Side-chain swaps in a minibinder against CheW

The starting design is a 69-residue helical minibinder set against the chemotaxis protein CheW from Pirellulales.

Target sequence: MSTVTDSVAFVASSEVQLATFYVGEMLLGLEIDKVQEINRCLDVTTVPHAPNWVRGVINLRGDVVTVVDIRTVLGLDRATVTKDSRNLIVNVSGELVGLCVDRIADIITVKYEDVIPPPPNISAMDERFFSGVFTGETDIVAILNLEAALESGK

Starting design: GISYEELYNELKKYAKEKGVPLSDKMMKIIVFILMSVVEYKVEKKGGKLGSEEEKKIFRKLLKKFFKKQ

The two are predicted to dock like this:
């Protein structure tokens, strides 16, 4: 452990809570601190000329929030919205963004030491979208690096 | 160690056997996720396993990965 003794004195919990959700066959996770709320993927107002990864916008209590299609962000075909589909409203670098996901799964608690970092020699752009992998007794969760995925200027 | 292509073919075979339709892009992402775990487990066992042992690990991960479907 290479932490500087006077850098940050936060609570000694070595655990993190992940909000988890499905995109196709993948169980993905985000740190729960990034998730503001979850709502249904209702009628999203389409935006003319928006990039393919943008589903549109919603009005969230007077704020206009962009809703993205997480499948398209990952380079997959666009999802068909179903009754199980949800918007995760997340904070990305101080802005709210809606992520349309296939369905919500459990909130899990993982030890930080149990998170497997991505391999150091990543060559494909799709792999940069994940900051780590957790493999528990029953779960394999890919932890999404949403800032990196959206920062590419897509 | 085992190659990305070998694991991709293992996933493709598994998906076909289980009747799980996966696009090429989805398979690549899943292989990346699970290869990270295989490489981690190999490192924890001293960093040297034969390709058959790595395939065995990968097949166990496939079962876990798809069990919730």
């Amino acid at each position: 452990m290479s932490t500087v003794t006077d850098s940050v004195a936060f609570v000694a919990s070595s655990e993190v809570q992940l909000a988890t959700f499905y995109v196709g066959e993948m169980l993905l996770g985000l740190e729960i601190d990034k998730v503001q709320e979850i709502n249904r993927c209702l009628d999203v107002t389409t935006v003319p000329h928006a990039p393919n990864w943008v589903r549109g916008v919603i009005n969230l209590r007077g704020d206009v929030v962009t809703v993205v299609d997480i499948r398209t962000v990952l380079g997959l075909d666009r999802a068909t919205v179903t009754k199980d589909s949800r918007n995760l409203i997340v904070n990305v670098s101080g802005e709210l963004v809606g992520l349309c996901v296939d369905r919500i799964a459990d909130i899990i608690t993982v030890k930080y030491e149990d998170v497997i970092p991505p391999p150091p020699n990543i060559s494909a752009m799709d792999e940069r979208f994940f900051s780590g992998v957790f493999t528990g007794e029953t779960d394999i969760v890919a932890i999404l690096n949403l800032e990196a995925a959206l920062e590419s200027g897509k | 160690g085992i190659s990305y292509e070998e694991l991709y073919n293992e996933l493709k075979k598994y998906a076909k056997e289980k009747g799980v339709p996966l696009s090429d892009k989805m398979m690549k992402i899943i292989v990346f996720i699970l290869m990270s775990v295989v490489e981690y487990k190999v490192e924890k066992k001293g960093g040297k396993l034969g390709s058959e042992e790595e395939k065995k690990i990968f097949r166990k991960l496939l079962k876990k990965f798809f069990k919730k479907q």

The binder's second helix lays Met26, Ile29, Phe32, Ile33, Leu34 and Val37 across a largely nonpolar target surface that includes Leu76, Phe130, Val133, Ile140 and the target's own Met26. The third helix adds Leu61, Lys64, Phe65 and Phe66. Every structure here, and every gain, loss or tie, is a computational estimate rather than a measurement. The starting design is our first running best.

1. Problem: Will the target be bound less tightly after I30M/E39W? Solution: Yes, far less tightly, by prediction. On the binder's second helix, Ile30 only grazes target Met26, and Glu39 target Pro119. The new design cannot be placed reliably. Added bulk may crowd the interface, but neither swap can be blamed alone.

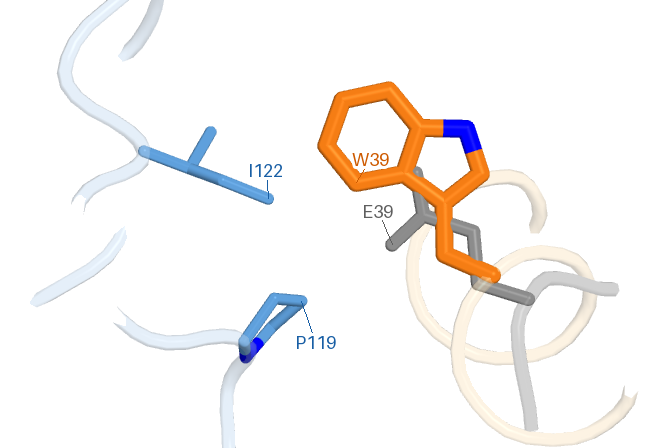
E39W is shown near target Pro119 and Ile122, with the old side chain gray, the new one orange and target residues blue. The close-ups each come from a single predicted structure, whose polar contacts are dashed; some don't hold up in repeat predictions, and the text doesn't count them.

2. Problem: Does K64E reduce the binder's affinity for the target? Solution: Yes, predicted affinity falls. Binder Lys64 hydrogen-bonds to the backbone of target Gly136 and rests against Thr138, Asp139 and Ile140. Where glutamate would sit is uncertain, but it cannot donate that bond, and this acidic loop probably repels it.

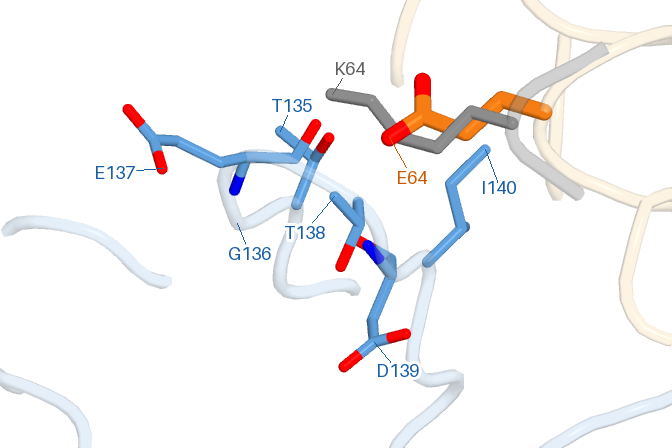
K64E is shown beside target residues Thr135 through Ile140.

3. Problem: Does Q69R make the association less stable? Solution: No, computed stability is about the same. At the binder's tail, Gln69 brushes target Tyr22, whereas arginine lies against it. A contact from a presumably mobile chain end may be worth little, and the swap is not kept.

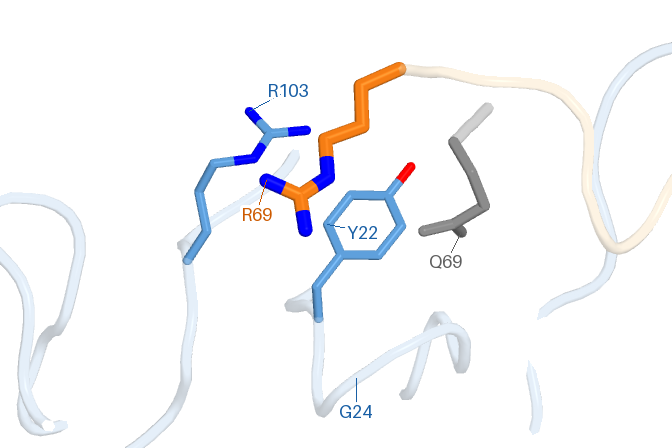
Q69R is shown near target Tyr22, Gly24 and Arg103, with the old binder laid onto the new pose.

4. Problem: Does I33S/L34E sacrifice binding strength? Solution: Yes, predicted strength drops. Binder Ile33 sits against target Val133 and Ala142, and Leu34 against target Ile140. The variant has no dependable placement, but a small polar residue and a charged one are probably poor partners for these nonpolar strands.

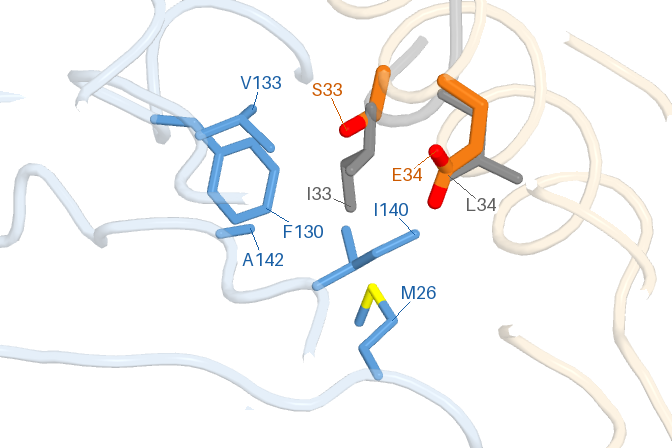
I33S/L34E is laid onto the earlier pose, near target Val133, Ile140 and Ala142.

5. Problem: How does L22V fare against the target compared with the running best? Solution: It is predicted to fare about equally. Leu22, in a binder loop, leans on target Glu25, which the shorter valine scarcely reaches. That contact seems to matter little, and Leu22 stays.

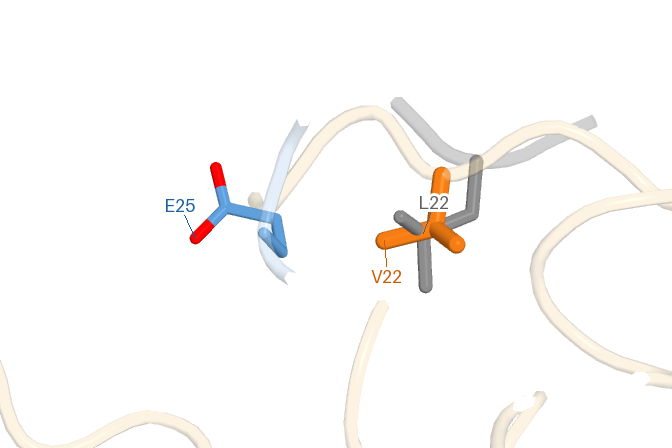
L22V is shown beside target Glu25.

6. Problem: Would I30V make this binder worse at binding or better? Solution: Worse, in the prediction. Binder Ile30 hardly meets target Met26, and the valine design's position is unresolved, so contacts do not explain the loss. Perhaps isoleucine supports the binder's own fold.

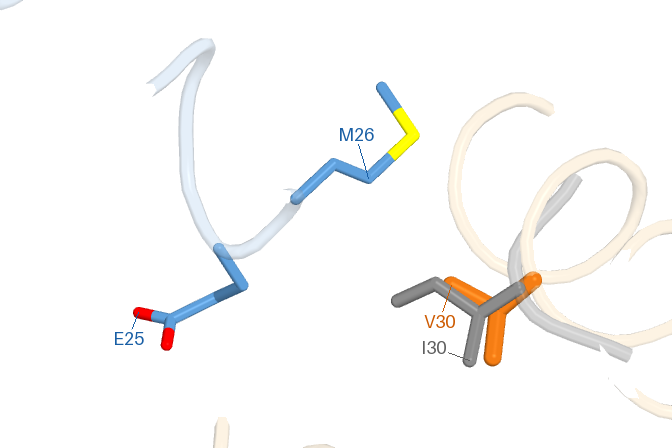
I30V is shown near target Glu25 and Met26.

7. Problem: Will the target be held less tightly after L34F? Solution: No, about equally tightly, as modelled. Either side chain meets target Ile140. Elsewhere, binder Ile29, Tyr40 and Lys64 gain contact with target Met125, Pro117 and Glu137, respectively, while binder Phe65 loses Ile140 and Phe66 loses Glu25. These shifts may cancel, and Leu34 stays.

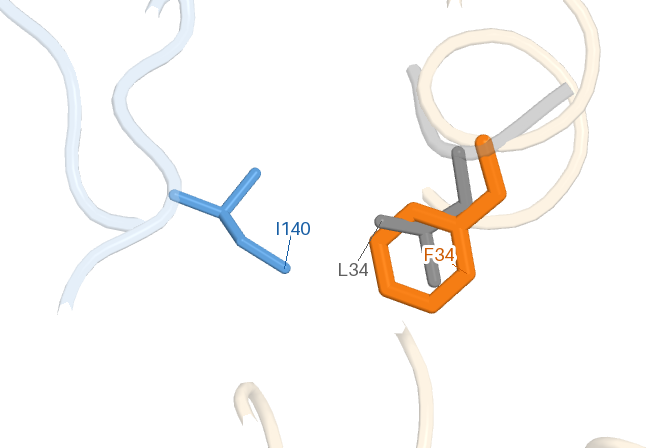
L34F is shown beside target Ile140.

8. Problem: Does K25H/K64W reduce affinity? Solution: Yes, predicted affinity falls sharply. Binder Lys25 lies against target Gly75 and Leu76, while Lys64 bonds to target Gly136. No trustworthy arrangement emerges for the variant. Rigid rings may be poor substitutes for flexible, positive lysines, though the two effects cannot be separated.

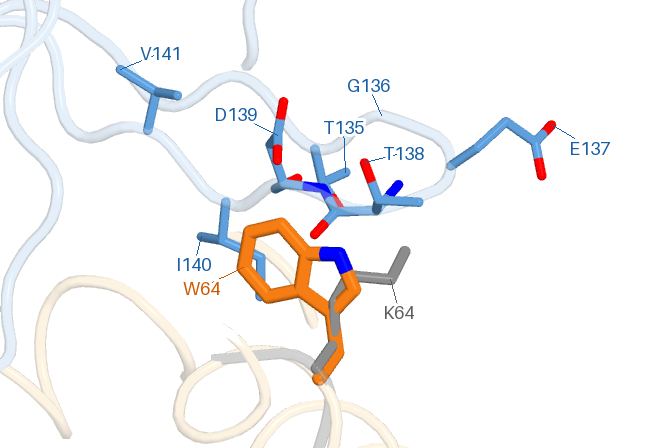
K64W is laid onto the earlier pose, beside target Thr135 through Val141.

9. Problem: Does L22H/K64R destabilize the association? Solution: Yes, it is computed to be less stable. Whether the replacements keep Leu22's contact with target Glu25, or Lys64's bond to target Gly136, is unclear. Arginine preserves the charge, so its shape may fit poorly, or histidine may be responsible.

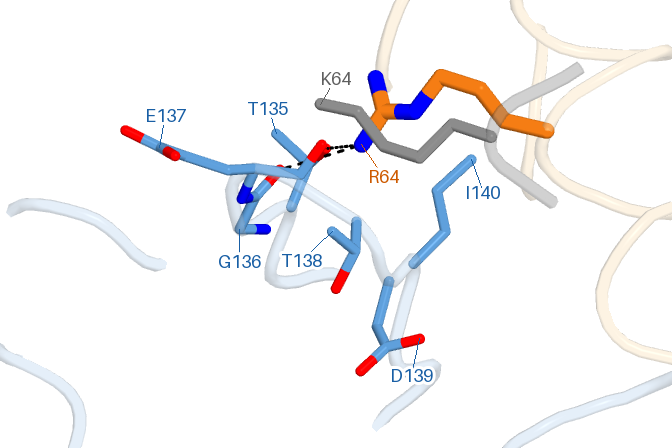
K64R is shown beside target Thr135 through Ile140.

10. Problem: Does E39K sacrifice binding strength? Solution: No, predicted strength improves, and this becomes the running best. Binder Glu39 skims target Pro119, while lysine has no lasting target contact, so direct contacts do not explain the gain. The charge reversal may suit a target that is acidic overall.

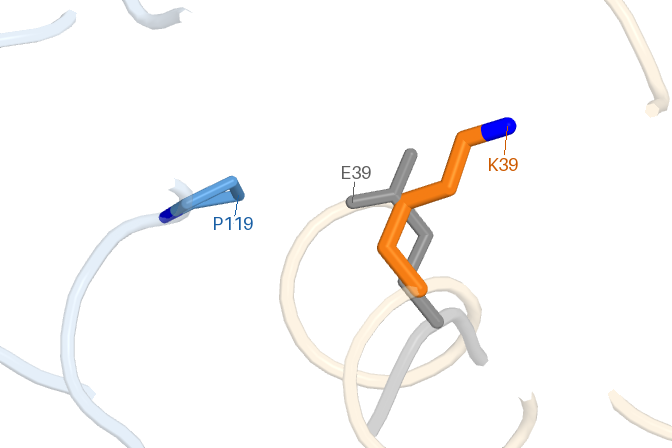
E39K is shown near target Pro119.

11. Problem: How does M26R/S36K compare with the running best? Solution: It is predicted to fare far worse. Binder Met26 nestles against target Met26 and Leu76, and binder Ser36 against target Pro119. The new contacts cannot be established, but long, charged side chains at these nonpolar sites would probably be costly to bury.

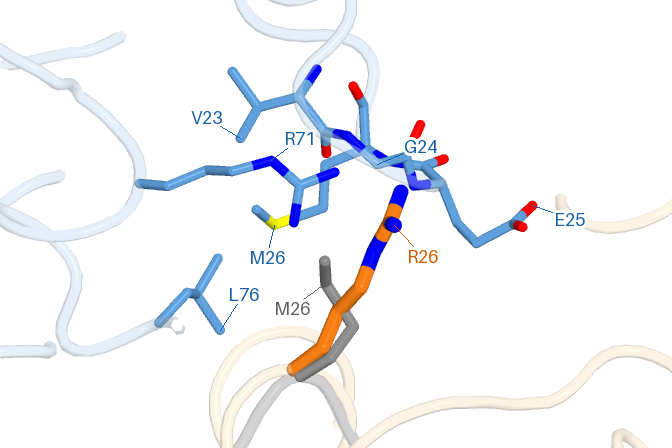
M26R is laid onto the earlier pose, near target Met26, Arg71 and Leu76.

12. Problem: Would F32S/G50S make binding worse or better? Solution: Better, by prediction, and both swaps join the running best. Binder Phe32 contacts target Ile122, Glu127 and Phe130, whereas serine only brushes Pro119 and Met125. Binder loop position 50 has no stable target contact before or after. Losing the ring may let the helix settle, or Ser50 may steady its loop, but neither swap is tested alone.

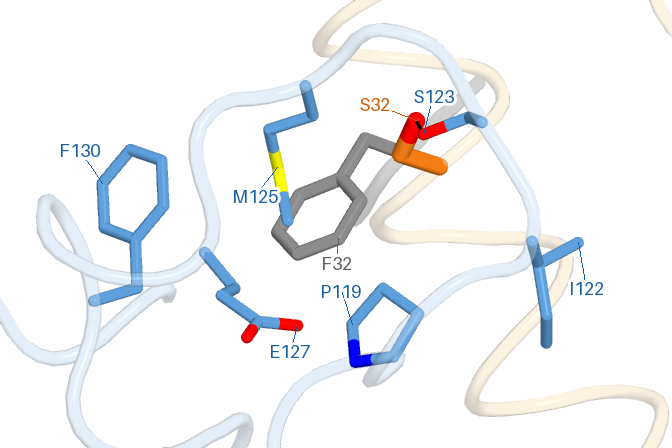
F32S is shown near target Pro119, Ile122, Met125, Glu127 and Phe130.

13. Problem: Will the target be bound less tightly after K25Y/I30L/F66D? Solution: Yes, far less tightly, as computed. Beforehand, binder Lys25 meets target Gly75 and Leu76, Ile30 grazes target Met26, and Phe66 rests on target Glu25. The variant's placement is uncertain. Aspartate beside Glu25 could be repelled, although any of the three swaps may contribute.

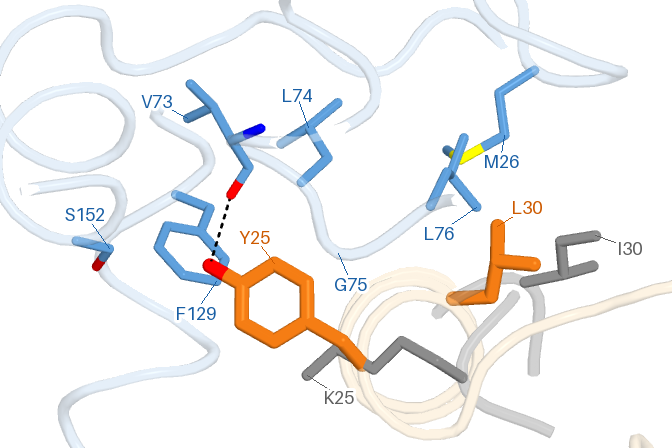
K25Y/I30L is shown near target Met26, Gly75 and Leu76.

14. Problem: Does K63E reduce the binder's affinity? Solution: No, predicted affinity is about unchanged, and the swap is not kept. Neither residue at this third-helix position holds a target contact. Compare K64E next door: the cost of reversing a charge seems to depend on what it faces.

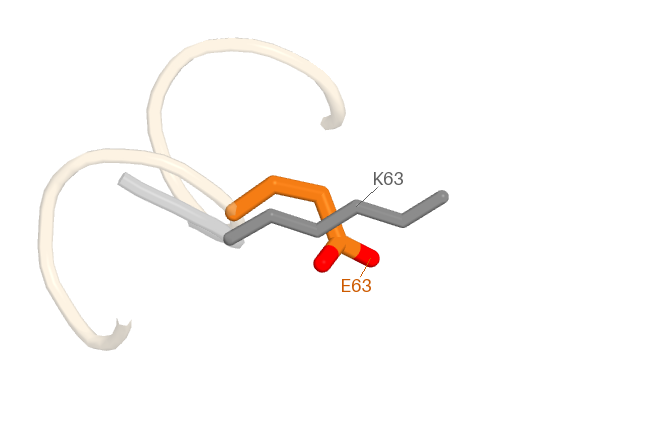
K63E is shown with no target residue close enough to be drawn.

15. Problem: Does K25H/I29A/Q69N make the association less stable? Solution: Yes, far less stable, in the prediction. Binder His25 keeps lysine's contact with target Leu76 and adds hydrogen bonds to Asp77 and the Gly75 backbone. Shrinking binder Ile29 to alanine loses target Leu76 and Phe130, keeps Met26 and gains Met125. The binder's tail trades a faint touch on target Tyr22 for one on Glu25, and binder Ile33 picks up target Met26. Lost nonpolar packing plausibly outweighs the new bonds, though I29A is not isolated.

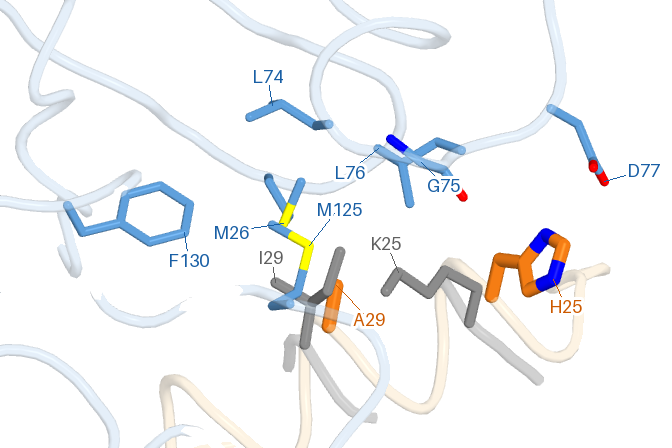
I29A/K25H is shown near target Met26, Gly75, Leu76, Asp77, Met125 and Phe130.

16. Problem: Does K28E/S32V/K68N sacrifice binding strength? Solution: No, predicted strength improves, and all three swaps are kept. Binder Val32 sits against target Met125, which serine only brushed. Glu28 just reaches target Ala124, where Lys28 had no regular partner, and Asn68, like Lys68, skims target Tyr22 and Arg103. Compact, nonpolar valine may suit the methionine, but the credit belongs to the set.

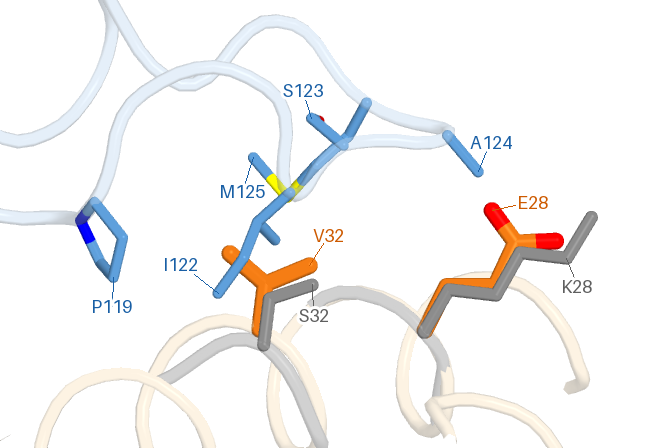
S32V/K28E is shown near target Pro119, Ile122, Ala124 and Met125.

The overall best carries K28E/F32V/E39K/G50S/K68N relative to the start. It is predicted to bind far better, with a confidently modelled interface.

Final design: GISYEELYNELKKYAKEKGVPLSDKMMEIIVVILMSVVKYKVEKKGGKLSSEEEKKIFRKLLKKFFKNQ

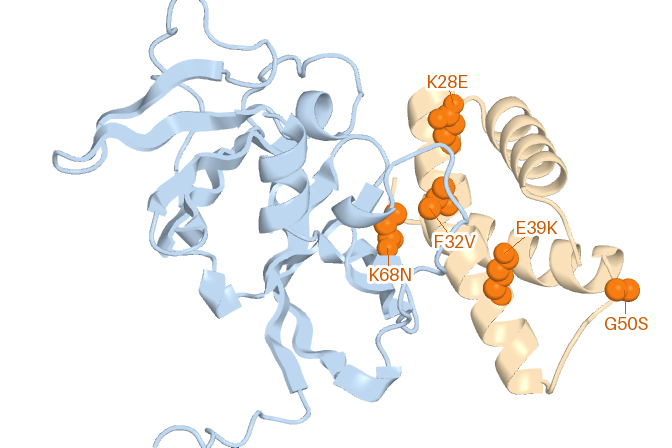
The whole final complex is shown with the target pale blue, the binder pale orange and side chains that differ from the start as orange spheres.

So what does this target want? The predictions favor a nonpolar face on the binder's second helix: Met26 and Ile29 against target Met26 and Leu76, Ile33 and Val37 against target Val133, and leucine or phenylalanine at position 34 against target Ile140. They favor keeping binder Ile30, and Lys64 for the backbone bond in the target's acidic loop. At the edge, they prefer lysine to glutamate at binder position 39, and the best design has a compact valine at 32. They argue against an acid at binder position 64 and, less directly because those swaps came in groups, against shrinking Ile29 or putting polar or charged side chains at 26, 33 and 34.